Student: What are we starting from, and how does it sit?

The target is 3-hydroxyisobutyryl-CoA hydrolase: MTEHVLFSVSENGVASITLNRPKALNSLSYDMLQPIGQKLKEWEHDERIALIVLKGAGTKGFCAGGDIKTLYEARSNEAALQHAERFFEEEYEIDTYIYQYKKPIIACLDGIVMGGGVGLTNGAKYRIVTERTKWAMPEMNIGFFPDVGAAYFLNKAPGYAGRYVALTASILKASDVLFINAADYFIASDSLPNFLTELESVNWSKEDDVHTHLKEVIRTFATAPTLESELAPSLEEINSHFAFDTIEEIIHSLEKDQSSFSLKAKETLLSKSPISLKVTLKQFIDGQNKSVEECFATDLVLAKNFMRHEDFFEGVRSVVVDKDQNPNYKYKQLSDVSEEDVNRFFNLLNA

The starting binder is: GDIDFDILRIKEEYRDDLRESFEELKELRDNGNLDEEEVDEIYDRIEELIDEFEEIVDGDEGIPETIRAKVEAQIEQDRFLIPLVFMFL

Modelled complex:
């Protein structure tokens, strides 16, 4: 057991995984992946275990994402590149397994839940948001793409809200996470400790249907979120602008409509890497009818190709290394990115 | 107009304060003095800076819409900086 991840089992069969790097917002480092996967496999077959709880230590959030610091080193040498590829392989395998898990998983999406943090939890059947939830797939902000199955779960959002969220890297509060079907229940953050304590008081070994009793417990704590959805009233506007098959058409549509929404959305999209935008849109179009396993397989190909492309490293450099916030991406405008440039990201070819 | 110059100046002051807070965090990391309470206080100060600037922008009806769009997009990018910087700790 690593101090970066804590594992516990209550006497009544509630198993907990606690991400324990609170100063780093519980980011997923490579050393955390194998222990998590190993415990999940052990617990799935352990008759003492009734259900799993995923949570984060500290006061700021569940998990801010993957180990971007280590991934950044892939620019330096082949060994670092191979390490980054192993990270993606192991991360995606765990995320896929969580979708397939046979026991109930409860994910506490309290505070920051971003990138790999979303990936680790979106397959859980009981995803709980709070008034503190800040949920995002933010990879577009650093010249990457929304991975960890995003094309699967964001394509389940109403209308074209999933594309909008993916391309703009929007940060969502609880009501919008519920609106896009990325969470199931709202529990006030002050009530989460009592909810978790209540789970540990139930005799789960006598339950023929753990799911039914678990839903009863959740409902005694769950409420309507206090803030209304911001996406729901914007959905028709989102649909009118994001239902196109090219980024250029989306931008043109936003340009024609001088609304506050359209001007902000256009400005946001134009700040992203042109190749990231075009690859992400294709990923989402192609992913509309893919299984979760197929979406993760595509994401692995994309991740490996992005590790061999300069924009992720430039995005990270601009924010956390040199801090100039002025990324110099490979392509200067959308028209510089050819369809062939985009298609190369979907195949494993050595450059 | 005059409002355009005021909001851009206020934006630059806000971004200077933000940069200083991130540099303080970097110093804590580099010196090996990552006290969780100090890290949390810097986190809260950064959120407060962003919230305060957003409130100024929201309350200023005179900002031209093209400038407003740029400033609001920047605010959202700045909120993303928090998790990214902290992940490097």
């Amino acid at each position: 057991m690593t101090e970066h991840v804590l594992f516990s089992v209550s006497e009544n069969g509630v198993a907990s995984i606690t991400l324990n790097r609170p100063k780093a917002l519980n980011s997923l480092s490579y050393d955390m992946l194998q222990p998590i996967g190993q415990k999940l496999k052990e617990w799935e077959h352990d008759e003492r275990i009734a259900l799993i709880v995923l949570k984060g230590a500290g006061t700021k959030g569940f998990c801010a994402g993957g180990d971007i610091k280590t991934l950044y080193e892939a620019r330096s040498n082949e060994a670092a590149l191979q390490h980054a590829e192993r990270f993606f392989e192991e991360e995606y395998e765990i995320d896929t397994y969580i979708y397939q898990y046979k026991k109930p998983i409860i994910a506490c999406l309290d505070g920051i839940v971003m990138g790999g943090g979303v990936g680790l939890t979106n397959g859980a059947k009981y995803r709980i948001v709070t008034e503190r939830t800040k949920w995002a797939m933010p990879e577009m902000n650093i010249g990457f793409f929304p991975d960890v199955g995003a094309a699967y779960f964001l394509n389940k959002a109403p209308g074209y809200a999933g594309r909008y969220v993916a391309l703009t890297a929007s940060i969502l509060k609880a009501s919008d996470v519920l609106f896009i079907n990325a969470a199931d229940y709202f529990i006030a953050s002050d009530s989460l400790p009592n909810f978790l304590t209540e789970l540990e008081s139930v005799n789960w070994s006598k339950e023929d249907d753990v799911h039914t009793h678990l839903k009863e417990v959740i409902r005694t704590f769950a409420t309507a979120p206090t803030l209304e959805s911001e996406l729901a009233p914007s959905l028709e506007e989102i649909n009118s602008h994001f239902a196109f098959d090219t980024i250029e058409e989306i931008i043109h549509s936003l340009e024609k409509d001088q609304s506050s929404f359209s001007l902000k959305a256009k400005e946001t999209l134009l700040s992203k890497s042109p190749i990231s935008l075009k690859v992400t849109l294709k990923q989402f179009i192609d992913g509309q009818n893919k299984s979760v396993e197929e979406c993760f397989a595509t994401d692995l190909v994309l991740a490996k190709n992005f590790m061999r492309h300069e924009d992720f490293f430039e995005g990270v450099r601009s924010v956390v290394v040199d801090k100039d916030q002025n990324p110099n991406y490979k392509y200067k405008q959308l028209s510089d990115v050819s369809e062939e440039d985009v298609n190369r990201f979907f195949n494993l070819l050595n450059a | 107009g005059d409002i355009d110059f005021d909001i851009l100046r206020i934006k630059e002051e806000y971004r200077d304060d933000l940069r200083e807070s991130f540099e303080e965090l970097k110093e804590l990391r580099d010196n090996g003095n990552l006290d969780e309470e100090e890290v949390d206080e810097i986190y809260d100060r950064i959120e407060e800076l962003i919230d305060e600037f957003e409130e100024i922008v929201d309350g200023d009806e005179g900002i031209p819409e093209t400038i407003r769009a740029k400033v609001e997009a920047q605010i959202e990018q700045d909120r993303f900086l928090i998790p990214l910087v902290f992940m490097f700790l």

Tutor: This 89-residue minibinder docks mainly through its second and third helices. Helix 2 forms salt bridges with the target's Lys60 and Lys134. Helix 3 runs past target Ser260 to Glu267, then sets hydrophobic side chains against Pro138, Ile142, Val319 and Val320. All structures and binding effects here are computed, not measured.

Student: What does binder Glu65 to Asp do, in helix 3?

Tutor: Predicted binding is about the same. The shorter acid gives up a hydrogen bond to target Ser260 and only grazes Leu263, so that bond seems dispensable.

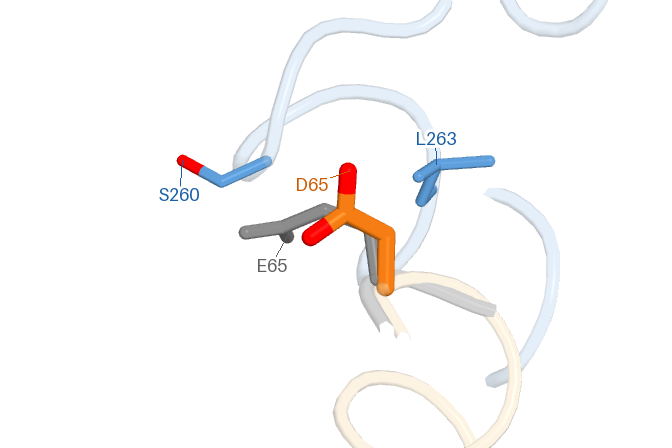
Glu65 to Asp, with the old side chain gray, the new one orange, and target Ser260 and Leu263 blue. The close-ups each come from a single predicted structure, whose polar contacts are dashed; the text follows the consensus of the predictions, so the two can differ.

Student: And Asp40 to Ser, in helix 2?

Tutor: Expect a comparable binder. Aspartate rests against target Lys60, while serine hydrogen-bonds to it, apparently an even trade.

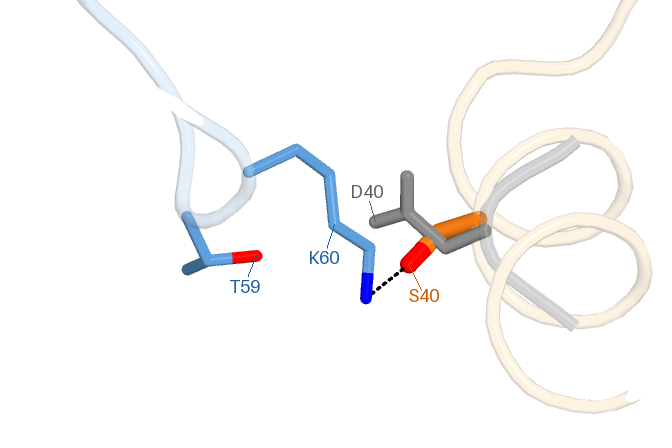
Asp40 to Ser beside target Thr59 and Lys60.

Student: What about Phe88 to Ala, at the end of helix 3?

Tutor: No real change is predicted. The ring's packing against target Ile68, Lys69, Val316 and Val320 gives way to a backbone hydrogen bond with Lys69. The contacts don't explain why losing so much costs so little.

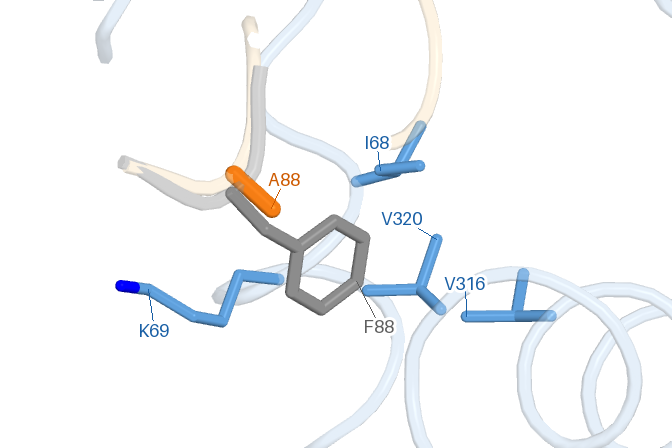
Phe88 to Ala with target Ile68, Lys69, Val316 and Val320.

Student: Glu36 to Ser, in helix 2?

Tutor: It is expected to bind about as well. Glutamate lies against target Pro22 and Lys23, whereas serine hardly reaches Lys23. Binder Asp40 picks up a salt bridge to that lysine, perhaps compensating.

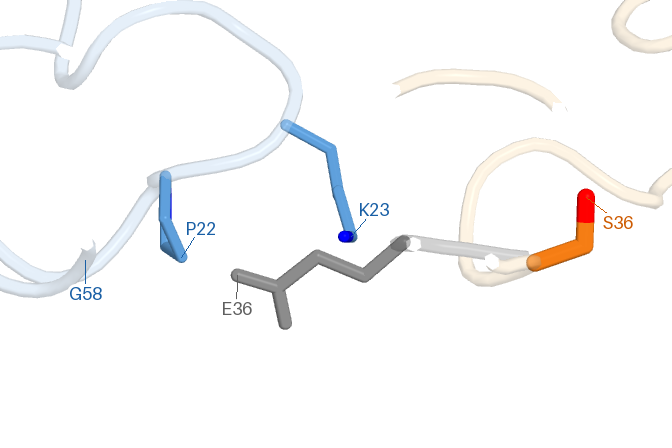
Glu36 to Ser near target Pro22 and Lys23.

Student: Suppose Arg15 to Val, Leu34 to Met and Glu76 to Arg come together.

Tutor: That is expected to be a weaker binder. In helix 1, Val15 loses arginine's hydrogen bond to target Gln325. Loop residue Met34 keeps its backbone bond to Lys23 and adds packing. In helix 3, Arg76 replaces a salt bridge to target Lys264 with a like charge. That reversal is a plausible cause, but it isn't isolated.

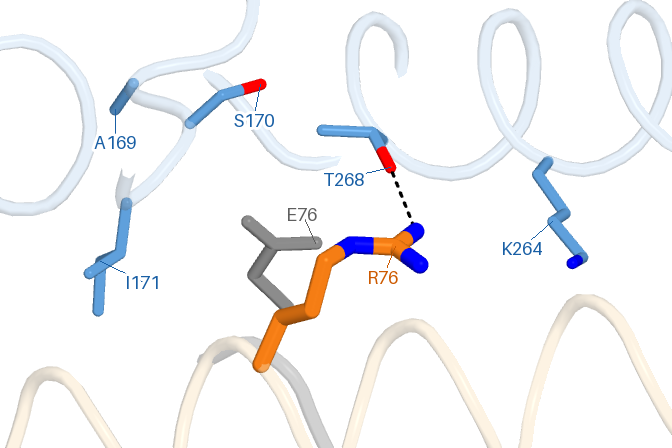
Glu76 to Arg with target Ile171, Lys264 and Thr268.

Student: How about Glu72 to Gln, in helix 3?

Tutor: The prediction hardly moves. Both side chains lean on target Lys264, suggesting this contact needs no charge.

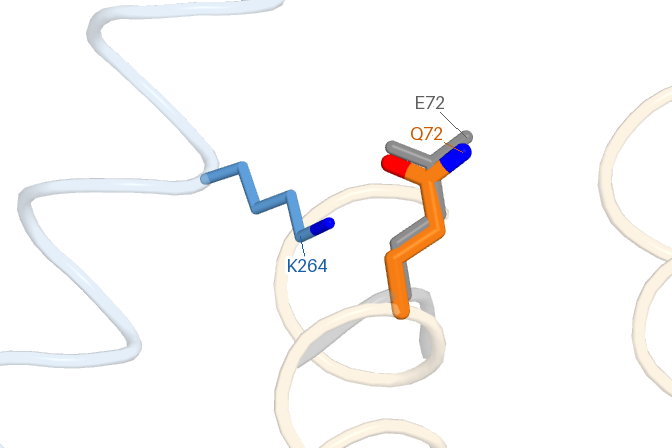
Glu72 to Gln against target Lys264.

Student: And Glu65 to Phe, Ala73 to Met and Phe80 to Trp, all in helix 3?

Tutor: A far weaker binder is expected. The original residues meet target Ser260, Glu267 and the Pro138 patch, respectively, but the variant has no reliable docking position. Every substitution adds bulk, so crowding is possible, though none can be singled out.

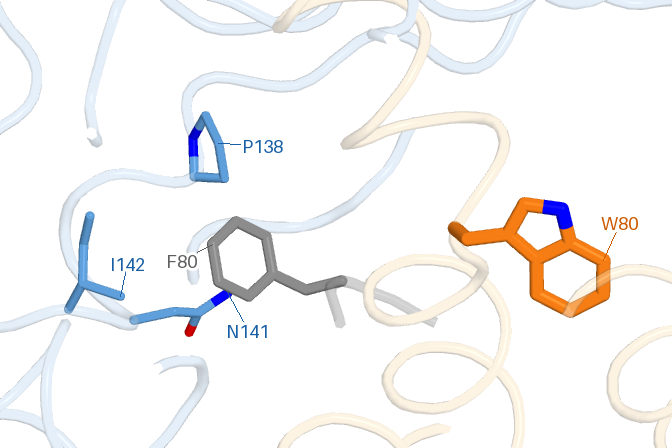
Phe80 to Trp, overlaid on the earlier design's pose, with target Pro138, Asn141 and Ile142.

Student: What happens with Met87 to Gly, late in helix 3?

Tutor: This is expected to be a stronger binder, and it becomes the current lead. Methionine packs against target Ser27, Ala64 and Gly65; glycine instead makes a backbone hydrogen bond to Ser27. Binder Phe22, Asp78 and Arg79 gain contacts with target Lys323, Gln325 and Ile171, respectively, while Phe80 and Leu84 lose some packing. Removing the side chain may let the helix settle differently.

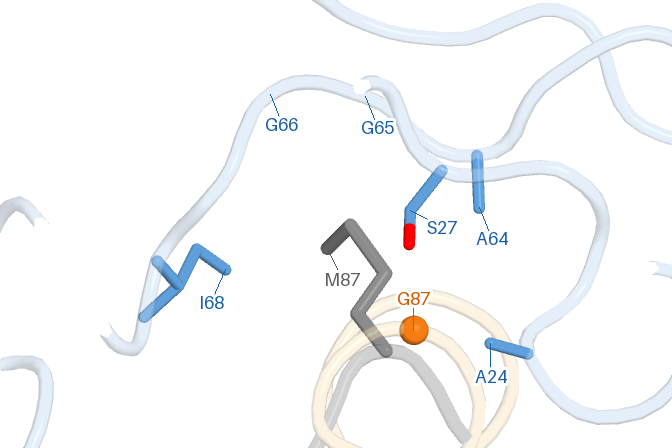
Met87 to Gly with target Ser27, Ala64 and Gly65.

Student: On that lead, what does Ala69 to Arg do in helix 3?

Tutor: It is expected to be a much weaker binder. Arginine keeps alanine's contacts with target Leu263 and Lys264 and adds a salt bridge to Glu267. However, binder Lys70 leaves Glu267, and distant Arg15 and Phe22 lose their contacts too. The long side chain may disturb the overall fit.

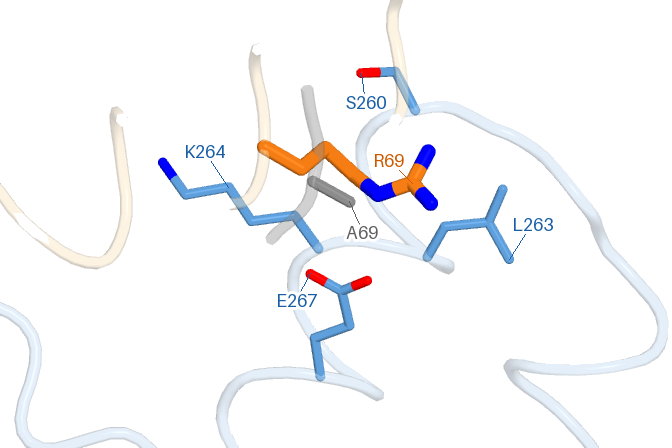
Ala69 to Arg with target Leu263, Lys264 and Glu267.

Student: Leu81 to Ile, in the same helix?

Tutor: Weaker binding is predicted. Isoleucine retains leucine's contact with target Gln325 and adds Val319, but binder Gln77 and Asp78 lose hydrogen bonds to Ser271 and Gln325, and Arg79 leaves Ile171. Branching close to the backbone may unsettle this stretch.

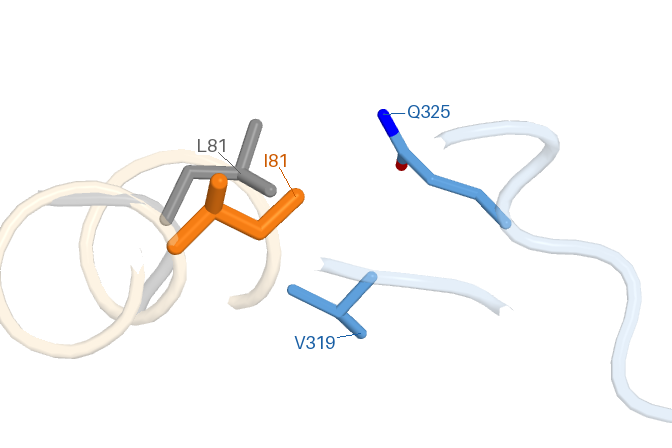
Leu81 to Ile beside target Val319 and Gln325.

Student: What of Arg15 to Asn, Lys70 to Asn and Val85 to Met?

Tutor: Together they give a far weaker predicted binder. Asn15 loses the bond to target Gln325. In helix 3, Asn70 hydrogen-bonds to Glu267, where lysine packed, but removes a complementary charge. Met85 adds Val320 to valine's contact with Lys323. Binder Phe22 and Asp78 also let go, and the blame can't be divided.

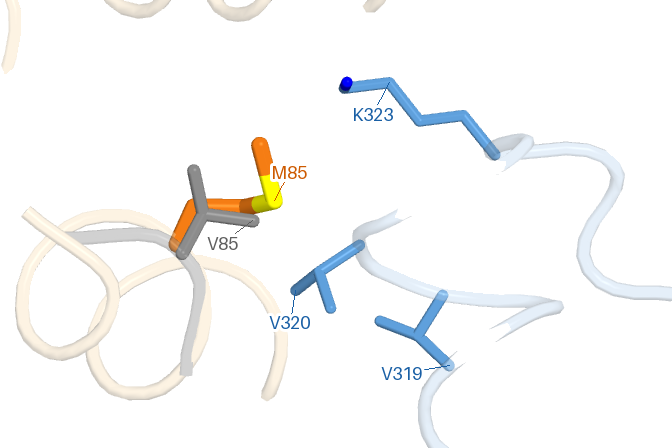
Val85 to Met with target Val320 and Lys323.

Student: Leu89 to Met, at the binder's tail?

Tutor: An equivalent binder is expected. Either residue merely brushes the target around Lys23 and Ala24, so little seems at stake.

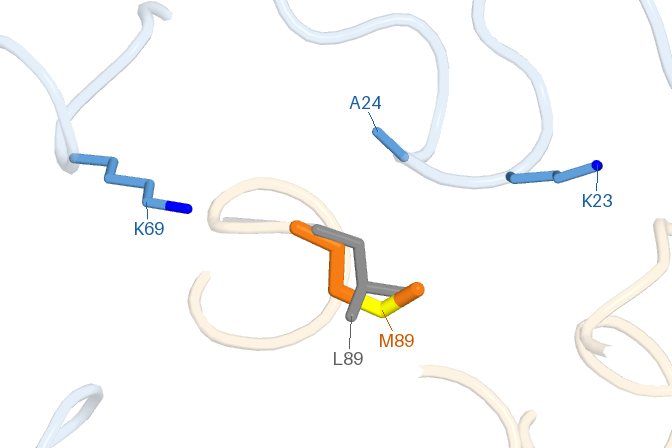
Leu89 to Met near target Lys23, Ala24 and Lys69.

Student: And Phe80 to Leu, Leu81 to Gln and Leu84 to Phe, in helix 3?

Tutor: The combination is expected to be a stronger binder and becomes the current lead. Leu80 gives up target Met114 and Ala136 but keeps Pro138, Asn141, Ala169 and Ile171. Where leucine only packed on Gln325, Gln81 hydrogen-bonds to it and to the backbone of Val319. Phe84 extends from Val319 to Pro138, Ile142 and Val320. Moving the ring may fill this hydrophobic patch better, though the credit belongs to the set. Binder Arg15 loses its bond to Gln325 here too, so that bond looks inessential.

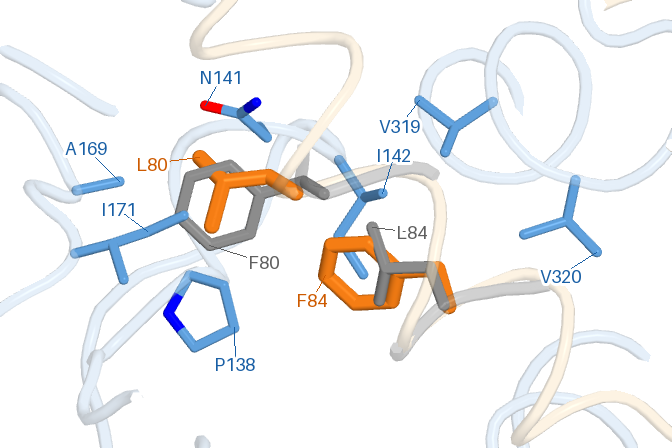
Phe80 to Leu and Leu84 to Phe with target Pro138, Ile142, Ile171, Val319 and Val320.

Student: What does Glu65 to His do to this lead?

Tutor: Expect a much weaker binder. Glutamate hydrogen-bonds to target Ser260, but with histidine no dependable pose emerges. Since aspartate was tolerated without that bond, the trouble may be ring bulk or lost negative charge, which would also fit the earlier phenylalanine variant.

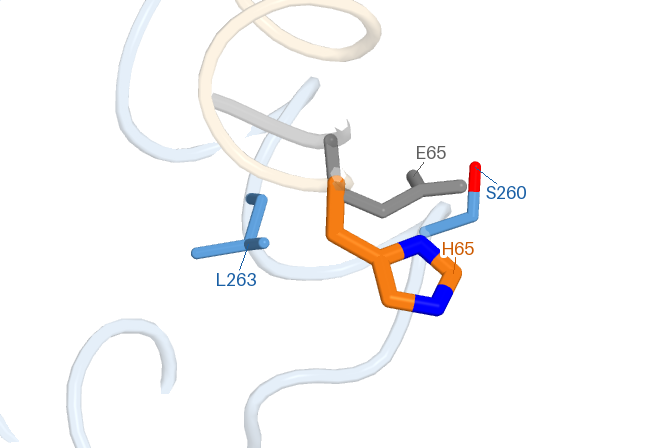
Glu65 to His near target Ser260 and Leu263.

Student: And Glu47 to Gln, Glu72 to Asn and Phe86 to Ala?

Tutor: Predicted binding stays level, so the lead stands. In helix 2, Gln47 turns a salt bridge with target Lys134 into a hydrogen bond. In helix 3, Asn72 still rests on Lys264, and Ala86 keeps Leu25 while adding Ala24. A new salt bridge from binder Glu23 to target Lys323 may offset some losses.

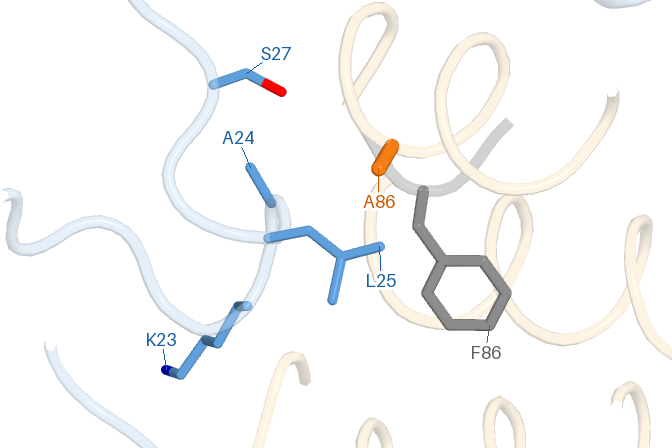
Phe86 to Ala with target Ala24 and Leu25.

Student: Which design is best overall?

Tutor: The one carrying Met87 to Gly, Phe80 to Leu, Leu81 to Gln and Leu84 to Phe. It is expected to be a stronger binder than the start, and its interface is confidently modelled.

Its sequence is: GDIDFDILRIKEEYRDDLRESFEELKELRDNGNLDEEEVDEIYDRIEELIDEFEEIVDGDEGIPETIRAKVEAQIEQDRLQIPFVFGFL

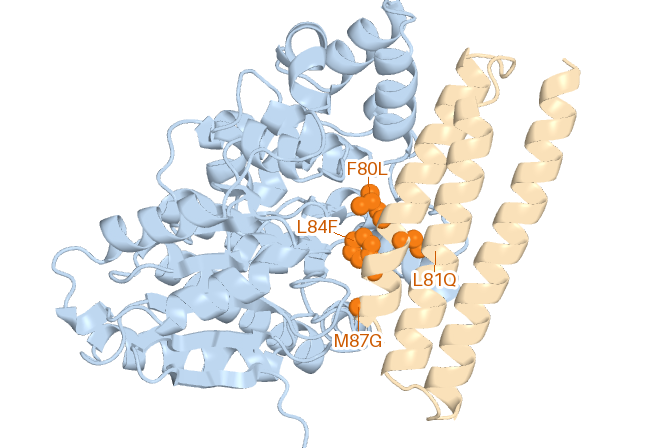
The final complex, with the target pale blue, the binder pale orange and side chains that differ from the start as orange spheres.

Student: So what does this target want from a binder?

Tutor: The predictions favor a closely fitted helix 3. Binder Leu80 and Phe84 cover the hydrophobic patch around target Pro138, Ile142 and Val319, with polar Gln81 bonding at its edge, a trio supported only as a set. Glycine suits binder position 87, an acid suits 65, and small alanine suits 69. Keeping Glu76 opposite target Lys264 looks prudent, while binder positions 36, 40, 72, 88 and 89 tolerate the substitutions tried.

The predictions argue against rings at 65, arginine at 69 and isoleucine at 81. A new local contact appears to be worth little if the rest of the interface loosens.